The site on this target, a hemerythrin domain-containing protein from Pseudomonadota, posed a mixed chemical problem. Its helices presented leucines and aromatic rings right beside glutamates and an arginine, so a binder had to cover greasy surface while accommodating charged groups that are costly to take out of water. All structures and binding changes here were computed, and none was measured in the lab.

Target sequence: MPNRVQWEPSFSVGHAILDDQHQHILALCNVLADHCASNDGAGDDAKFQETFDQLMAFAREHFAAEEALLVDCAYPEIEDSRHEYEEFSYLAAEIVTPENFDKLELQRFLALWWVGHILGAAKQQGPYLTA

Starting binder, a 67-residue minibinder: NLAGMSPAERERARARYRVRLAELLKRVEHVPGVDLTLYREQAEVVNSLAGFPFLIRELEKILARAQ

Folding the sequences together gives this model.
């Protein structure tokens, strides 16, 4: 069964805007899960692709907003944050490179990656944004 | 890997990754206090040549932190 992630209070990084953005990205991961189960309809593939495109566009906006906040507070590890977006974008692109890529592999990668971001880098950044 | 790989080379690489992944999954089971659900779920479906190194690296981080 495709992975679905429930938002928990422990995922909060202490910043309302970033928390809202994280919740939206996880919700998109869950919507992708709705469209992984079947490959018998072009409509399901189209909905998966549309949702994935939305997630990638929103992720780009999220990292831009995150970077602006980190610049504003002079976050000492901002280069690590920039590299994180580059890695995410590279890995997602590589997974979808085959014409018949596995939708389950992509969806589970996205879920794991974003929970890891929230609980790792984003949690580390939070105290600097709320100080 | 920037060089093109033949289909046979790709299959051999996947086989080596699967062996390494299985080894790491057994080792992380001994790490207390880590929720492995997402890691196990991705391990069930990973097949891309980029996806294996990512998952392997994430498991190695868990083992490194357990020291």
């Amino acid at each position: 069964m495709p992975n679905r992630v429930q938002w928990e209070p422990s995922f909060s990084v202490g910043h309302a805007i970033l928390d809202d953005q994280h919740q939206h990205i996880l919700a998109l991961c869950n919507v992708l899960a709705d469209h992984c189960a079947s490959n018998d309809g072009a409509g399901d593939d189209a909905k998966f692709q549309e949702t994935f495109d939305q997630l990638m566009a929103f992720a780009r906006e999220h990292f831009a907003a995150e970077e602006a906040l980190l610049v504003d507070c002079a976050y000492p590890e901002i280069e690590d944050s920039r590299h994180e977006y580059e890695e995410f974008s590279y890995l997602a692109a590589e997974i979808v490179t085959p014409e018949n890529f596995d939708k389950l592999e992509l969806q589970r990668f996205l879920a794991l990656w974003w929970v890891g971001h929230i609980l790792g880098a984003a949690k580390q950044q939070g105290p600097y944004l709320t100080a | 890997n920037l060089a093109g790989m033949s289909p046979a080379e790709r299959e051999r690489a996947r086989a080596r990754y699967r062996v390494r992944l299985a080894e790491l999954l057994k080792r992380v089971e001994h790490v207390p206090g880590v929720d492995l659900t997402l890691y196990r779920e991705q391990a069930e479906v990973v097949n891309s040549l980029a996806g294996f190194p990512f998952l392997i690296r994430e498991l190695e981080k868990i083992l490194a932190r357990a020291q």

The binder's second helix laid L38, Y39, E41, Q42 and V45 along a target surface that included N3, L104, E105, R108, F109, L112 and V115. In the following loop, binder N47 and S48 hydrogen bonded to target E105. From the third helix, A50 met target E94, F54 sat among target L91, F109, L112 and W113, and R57 formed a salt bridge with target E87. Each mutant was made from the best design so far and compared with it.

## Mutant 1: V45A and V46S

What V45A and V46S produced was far weaker predicted binding. Binder V45 had rested against target L104, E105 and R108, while V46, in the loop, only grazed E105. The mutant could not be placed reliably on the target, so there were no new contacts to read. Losing nonpolar bulk at the end of the second helix may have hurt, but the two substitutions could not be separated.

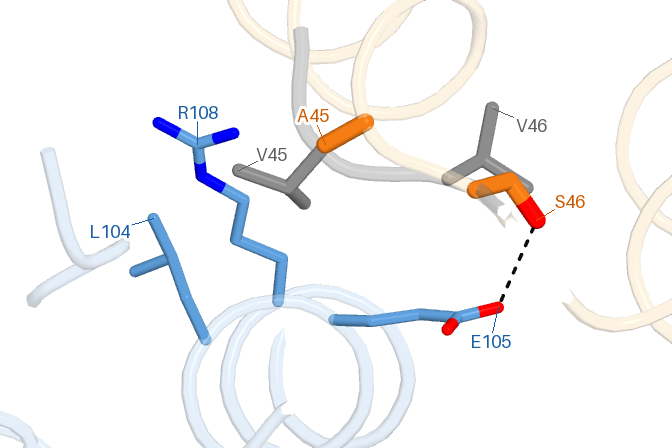
V45A and V46S near target L104, E105 and R108, with old side chains in gray, new ones in orange and target residues in blue. The close-ups each come from a single predicted structure, whose polar contacts are dashed; the discussion ignores those that don't recur across predictions.

## Mutant 2: L38I and E41T

The L38I and E41T substitutions greatly reduced predicted affinity. Binder L38 had reached target N3, L112 and V115, whereas isoleucine kept only L112. T41 made a backbone hydrogen bond with target R108 but lost the glutamate's packing against N3 and R108. Both newcomers branch close to the backbone, which suits helices less well and may have limited their reach.

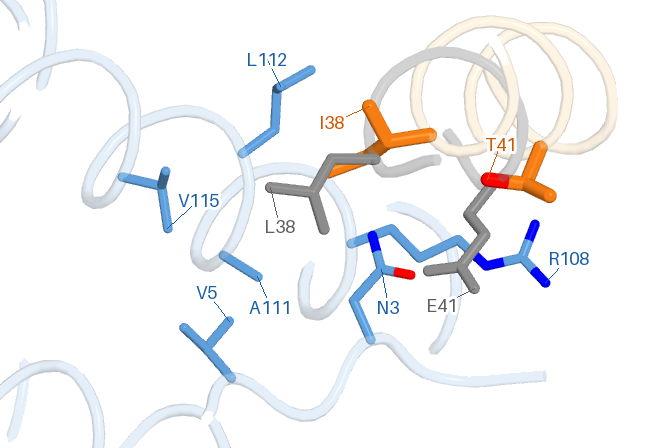
L38I and E41T with target N3, V5, R108, A111, L112 and V115.

## Mutant 3: E41S and G51R

With E41S and G51R, the binder was expected to grip more loosely than the best design so far. S41 traded packing for hydrogen bonds with target N3 and R108. R51, in the third helix, lay against target L91 and I95 and formed a salt bridge with E105, which glycine had only brushed. Meanwhile, binder S48 lost its I95 contact and side-chain bond to E105, bonding to target E94 instead. The new salt bridge may have come at the loop's expense.

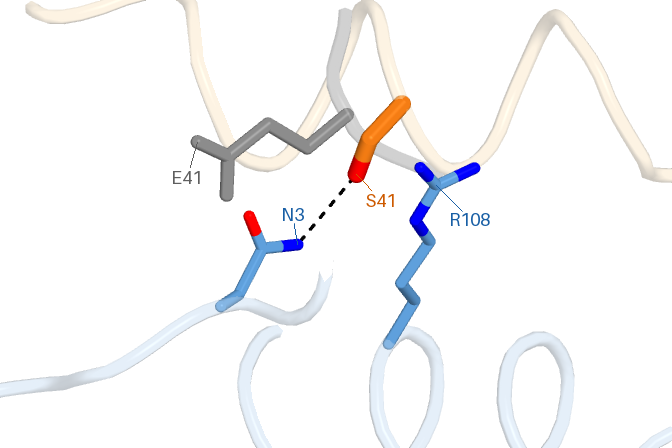
E41S beside target N3 and R108.

## Mutant 4: N1S and Y39H

What N1S and Y39H produced was tighter predicted binding. Neither residue at binder position 1 made lasting contact with the target, and H39 leaned on target L112 just as tyrosine had. A smaller, more polar ring could evidently cover that leucine, but the contacts did not explain the gain. Both substitutions were carried forward.

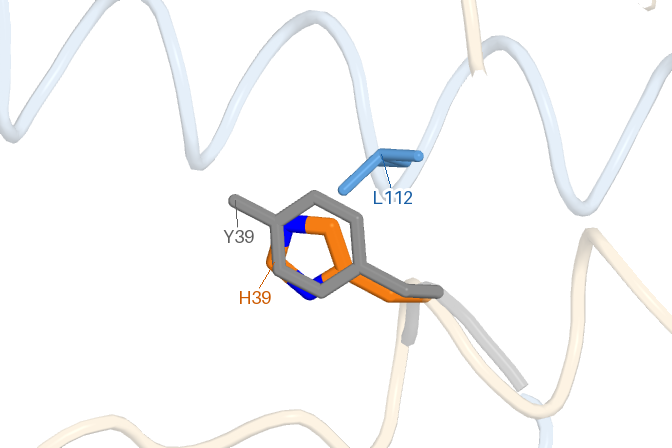
Y39H against target L112.

## Mutant 5: R57I

The R57I substitution sharply reduced predicted affinity. Binder R57 had paired with target E87, whereas the short, uncharged isoleucine found no lasting partner, and the binder shifted on the target. Since this was the only substitution, it suggested that the salt bridge helped hold the third helix in position.

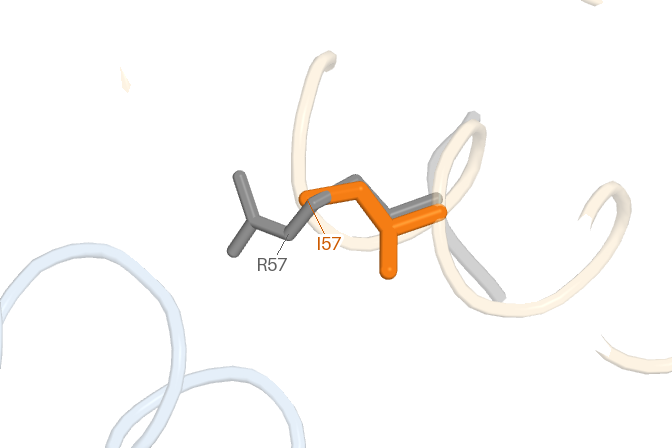
R57I, with the old binder laid onto the new pose and no target residue close enough to draw.

## Mutant 6: L38P and A50G

Once L38P and A50G were made, the modelled grip was far looser. Binder L38 had been nestled among target V5, A111, L112 and V115, and A50 had touched target E94. No dependable binding arrangement emerged for the mutant. Proline lacks the backbone NH that a helix uses and glycine adds flexibility, so either could have unsettled its helix as well as removing contact surface.

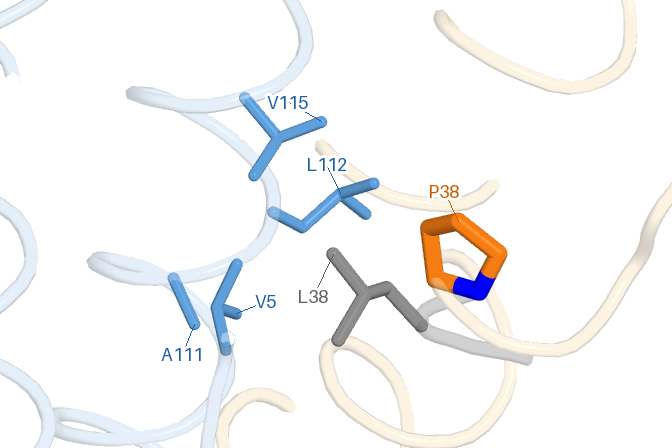
L38P near target V5, A111, L112 and V115, with the mutant laid onto the earlier design's pose.

## Mutant 7: L2F and P53A

L2F and P53A produced tighter computed binding. Binder L2 had not engaged the target, while phenylalanine just reached target Y90 and E94. Position 53 stayed out of contact, and binder Q42 lost its contact with target L112. The ring may have added a little surface, or alanine may have steadied the third helix. Both substitutions were kept.

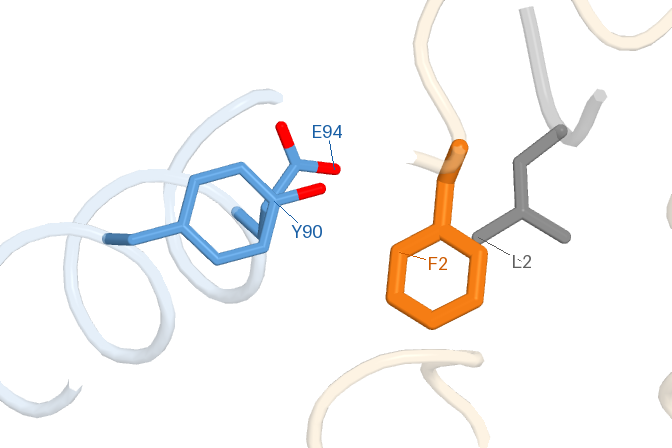
L2F near target Y90 and E94.

## Mutant 8: H39Y and E41A

The H39Y and E41A substitutions reduced predicted affinity. The restored tyrosine still lay on target L112. A41 touched target R108 and made a backbone hydrogen bond with it, but lost the glutamate's hydrogen bond and packing with target N3. Binder L38 also came away from target V5 and A111, although Q42 gained contacts. A looser hold near the target's N-terminus was plausible, but undoing Y39H could also have contributed.

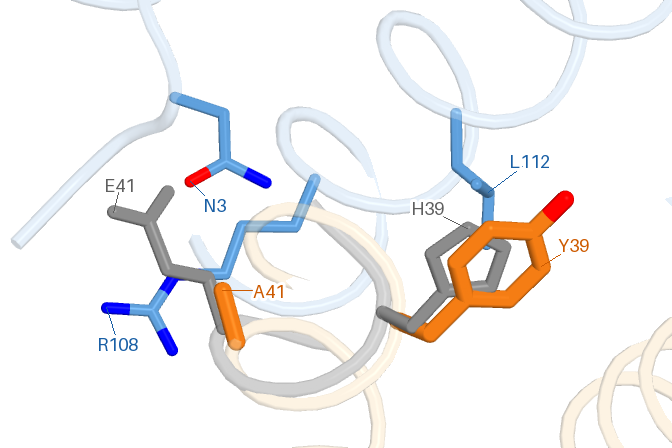
E41A and H39Y with target N3, R108 and L112.

## Mutant 9: F54Y

With F54Y, the binder was expected to hold on about as tightly as the best design so far. Tyrosine occupied the same hydrophobic patch of target L91, F109, L112 and W113. Elsewhere, binder Q42 regained target L112 and L38 lost target A111. The added hydroxyl seemed tolerated without offering anything, and F54 stayed.

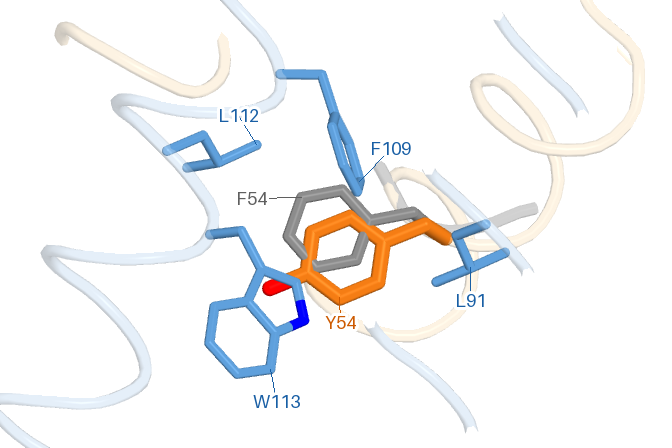
F54Y among target L91, F109, L112 and W113.

## Mutant 10: F2N and L38K

What F2N and L38K produced was much weaker predicted binding. Binder N2 gave up the ring's light contact with target Y90 and E94. K38 touched only target N3, abandoning V5, A111, L112 and V115. A charged side chain is a poor match for that nonpolar cluster, which made L38K the likelier cause, though it was not tested alone.

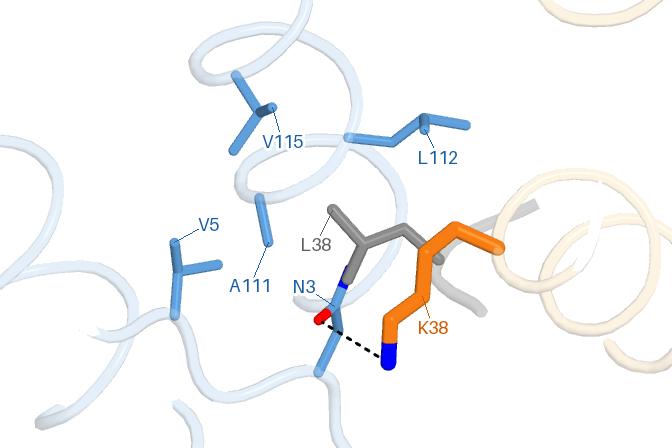
L38K with target N3, V5, A111, L112 and V115.

## Mutant 11: Q42L

The Q42L substitution enhanced predicted affinity. Leucine, in the binder's second helix, lay against target R108 and F109, the same neighbors glutamine had. The gain therefore probably came from a better chemical match: leucine could cover the phenyl ring and the arginine's hydrocarbon stem without burying a polar amide. L42 was carried forward.

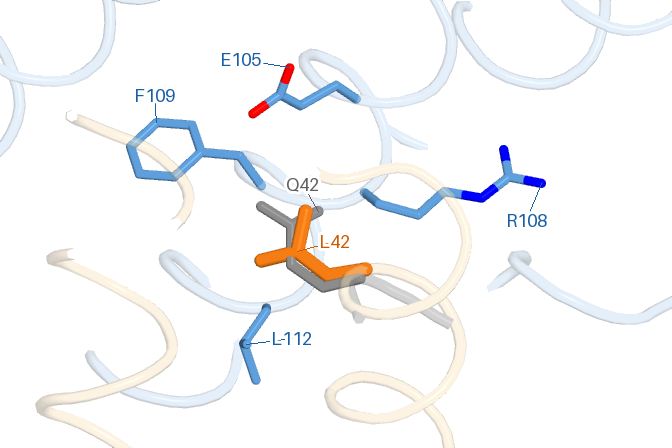
Q42L with target E105, R108, F109 and L112.

## Mutant 12: L42Q and A53R

Once L42Q and A53R were made, the modelled grip loosened. Binder Q42 hydrogen bonded to the backbone of target E105 and F109 and added contact with L112, and binder E44 gained a salt bridge with target R108. Binder L38 lost target A111, and R53 stayed clear of the target. The extra polar contacts did not rescue the mutant, consistent with a preference for leucine at 42, although A53R may have had its own cost.

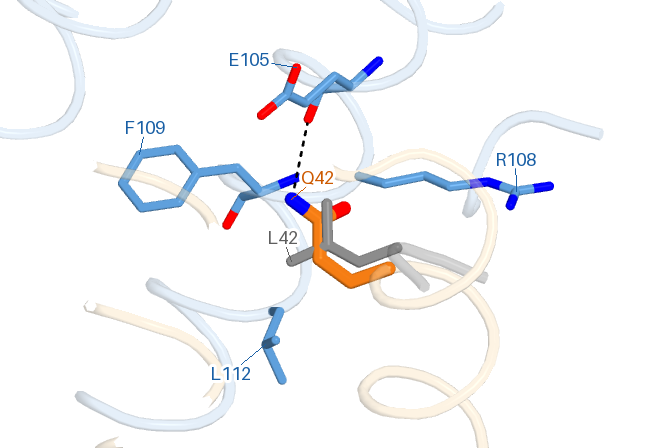
L42Q with target E105, R108, F109 and L112.

## Mutant 13: S48P

S48P produced far weaker predicted binding. In the binder's loop, S48 had hydrogen bonded to target E105 through both backbone and side chain. Proline still touched E105, but it has neither a backbone NH nor a hydroxyl to offer a carboxylate. Losing those bonds probably explained the drop, perhaps along with a stiffer loop.

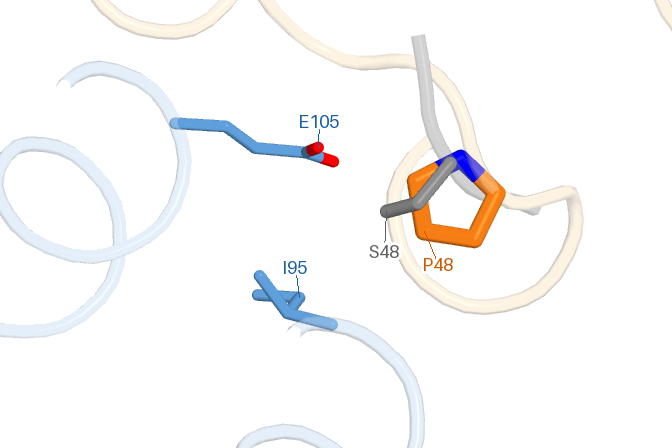
S48P near target I95 and E105.

## Mutant 14: L42E and F54V

The L42E and F54V substitutions greatly reduced predicted affinity. Binder E42 formed a salt bridge with target R108 but left F109. V54 kept target L91, F109 and W113 but fell short of L112. Binder L55 picked up that leucine, while L38 lost it along with target V5 and A111. Both substitutions thinned the hydrophobic cover, and the new charge pair apparently could not compensate.

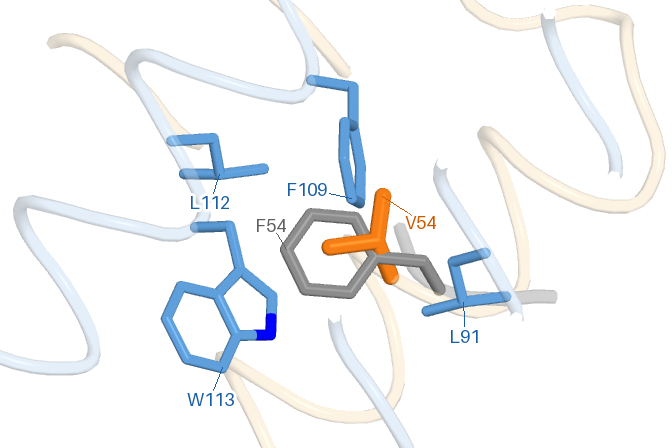
F54V among target L91, F109, L112 and W113.

## Mutant 15: F2V and V45N

With F2V and V45N, the expected grip was about that of the best design so far. Binder F2, by now resting on target Y90 and E94, gave way to a valine that only skimmed E94. N45 kept target L104 but lost E105 and R108, while binder E41 gained a salt bridge with R108. That may have offset the losses, or neither original side chain was essential. Neither substitution was kept.

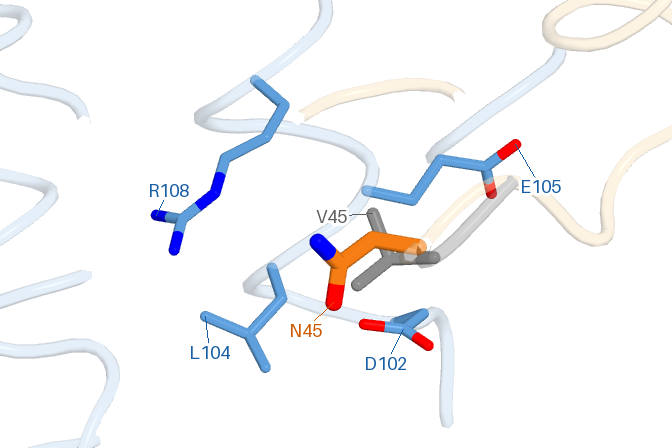
V45N near target D102, L104, E105 and R108.

## Mutant 16: F54I

What F54I produced was essentially unaltered predicted binding. Isoleucine reached target L91, F109, L112 and W113, just as the ring had. Binder A3 gained a backbone hydrogen bond with target Y90, R10 a salt bridge with target E94, and A50 a contact with target I95, all without net benefit. The patch seemed to need enough hydrophobic bulk, aromatic or otherwise. F54 was retained.

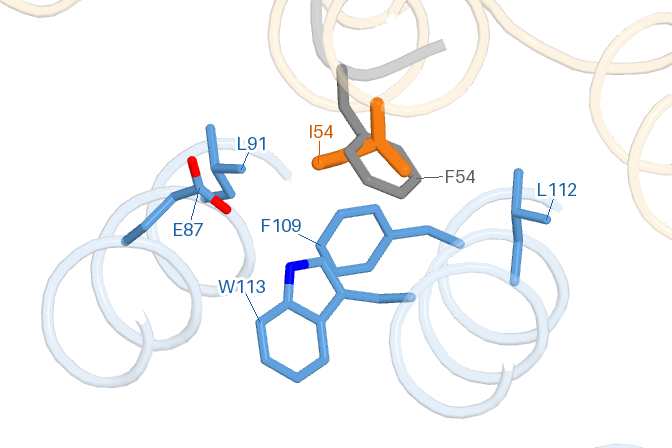
F54I with target E87, L91, F109, L112 and W113.

## Mutant 17: S1N

The S1N substitution was neutral with respect to predicted affinity. Serine and asparagine at the binder's tip both only brushed target Y90, and S1 stayed. This reversal hinted that Y39H had supplied the gain in mutant 4, although the surrounding design had changed since then.

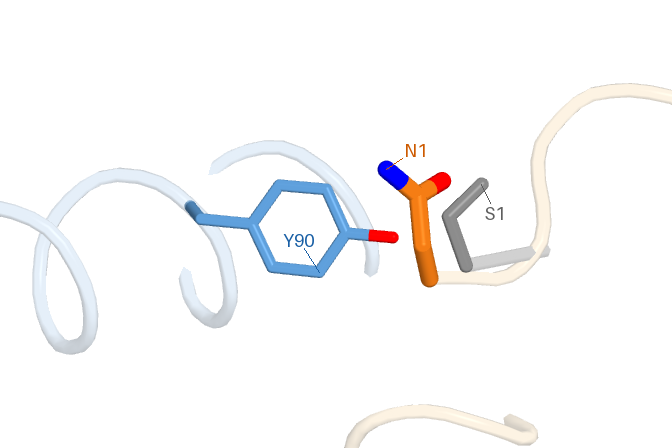
S1N near target Y90.

## Mutant 18: L38G and E41K

Once L38G and E41K were made, the modelled grip was far looser. Binder G38 lost target V5, A111, L112 and V115, and only grazed L119. K41 formed a salt bridge with target E8 in place of the glutamate's packing and hydrogen bond with N3. Binder L42 gained target L112, but this end of the helix had lost its former hold, presumably through either substitution or both.

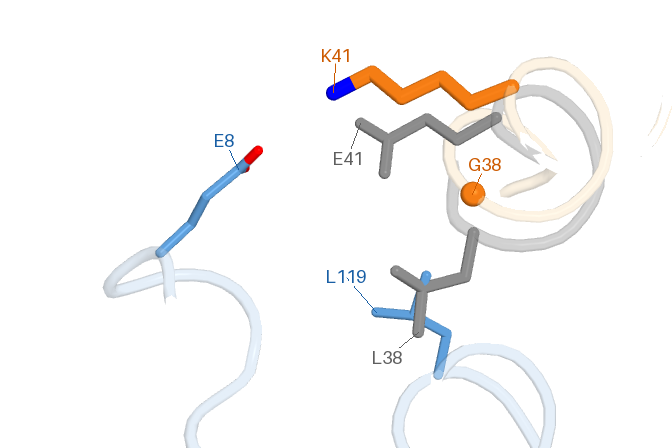
L38G and E41K with target E8 and L119, the old binder laid onto the new pose.

## What the target wanted

The best design overall was mutant 11, carrying N1S, L2F, Y39H, Q42L and P53A. It was predicted to bind far better than the starting binder, with a confidently modelled interface.

Final sequence: SFAGMSPAERERARARYRVRLAELLKRVEHVPGVDLTLHRELAEVVNSLAGFAFLIRELEKILARAQ

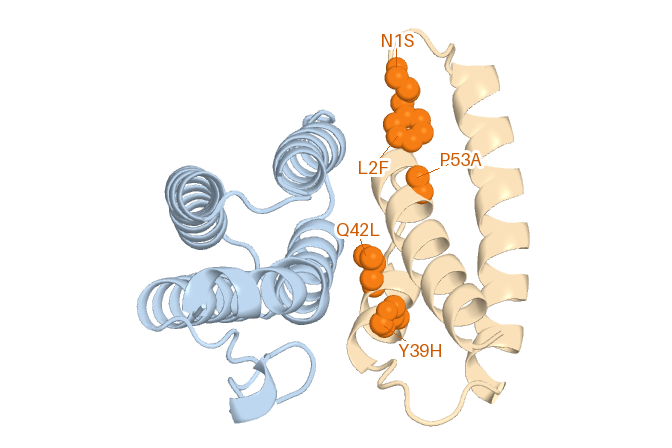
The whole final complex, with the target in pale blue, the binder in pale orange and side chains that differ from the start as orange spheres.

The predictions favored hydrophobic cover from binder positions 38, 42 and 54. Leucine at 38 suited the cluster around target L112 and V115, and every replacement fared far worse, though always alongside another substitution. Leucine at 42, against target R108 and F109, was the one gain shown by a single substitution. At 54, phenylalanine, tyrosine and isoleucine served about equally.

They also favored specific polar partners: serine at binder 48 donating hydrogen bonds to target E105, supported by the backbone of N47, and arginine at 57 facing target E87. Glutamate at binder 41, beside target N3, and histidine at 39, on target L112, were favored on evidence from paired substitutions only. Binder positions 1, 2 and 45 looked more forgiving.

The changes to avoid, by these predictions, were proline in the loop at 48, a nonpolar replacement for R57, and probably shrinking or charging the hydrophobic anchors. New salt bridges repeatedly appeared in mutants that were no better, so they were a poor reason to give up existing packing or hydrogen bonds.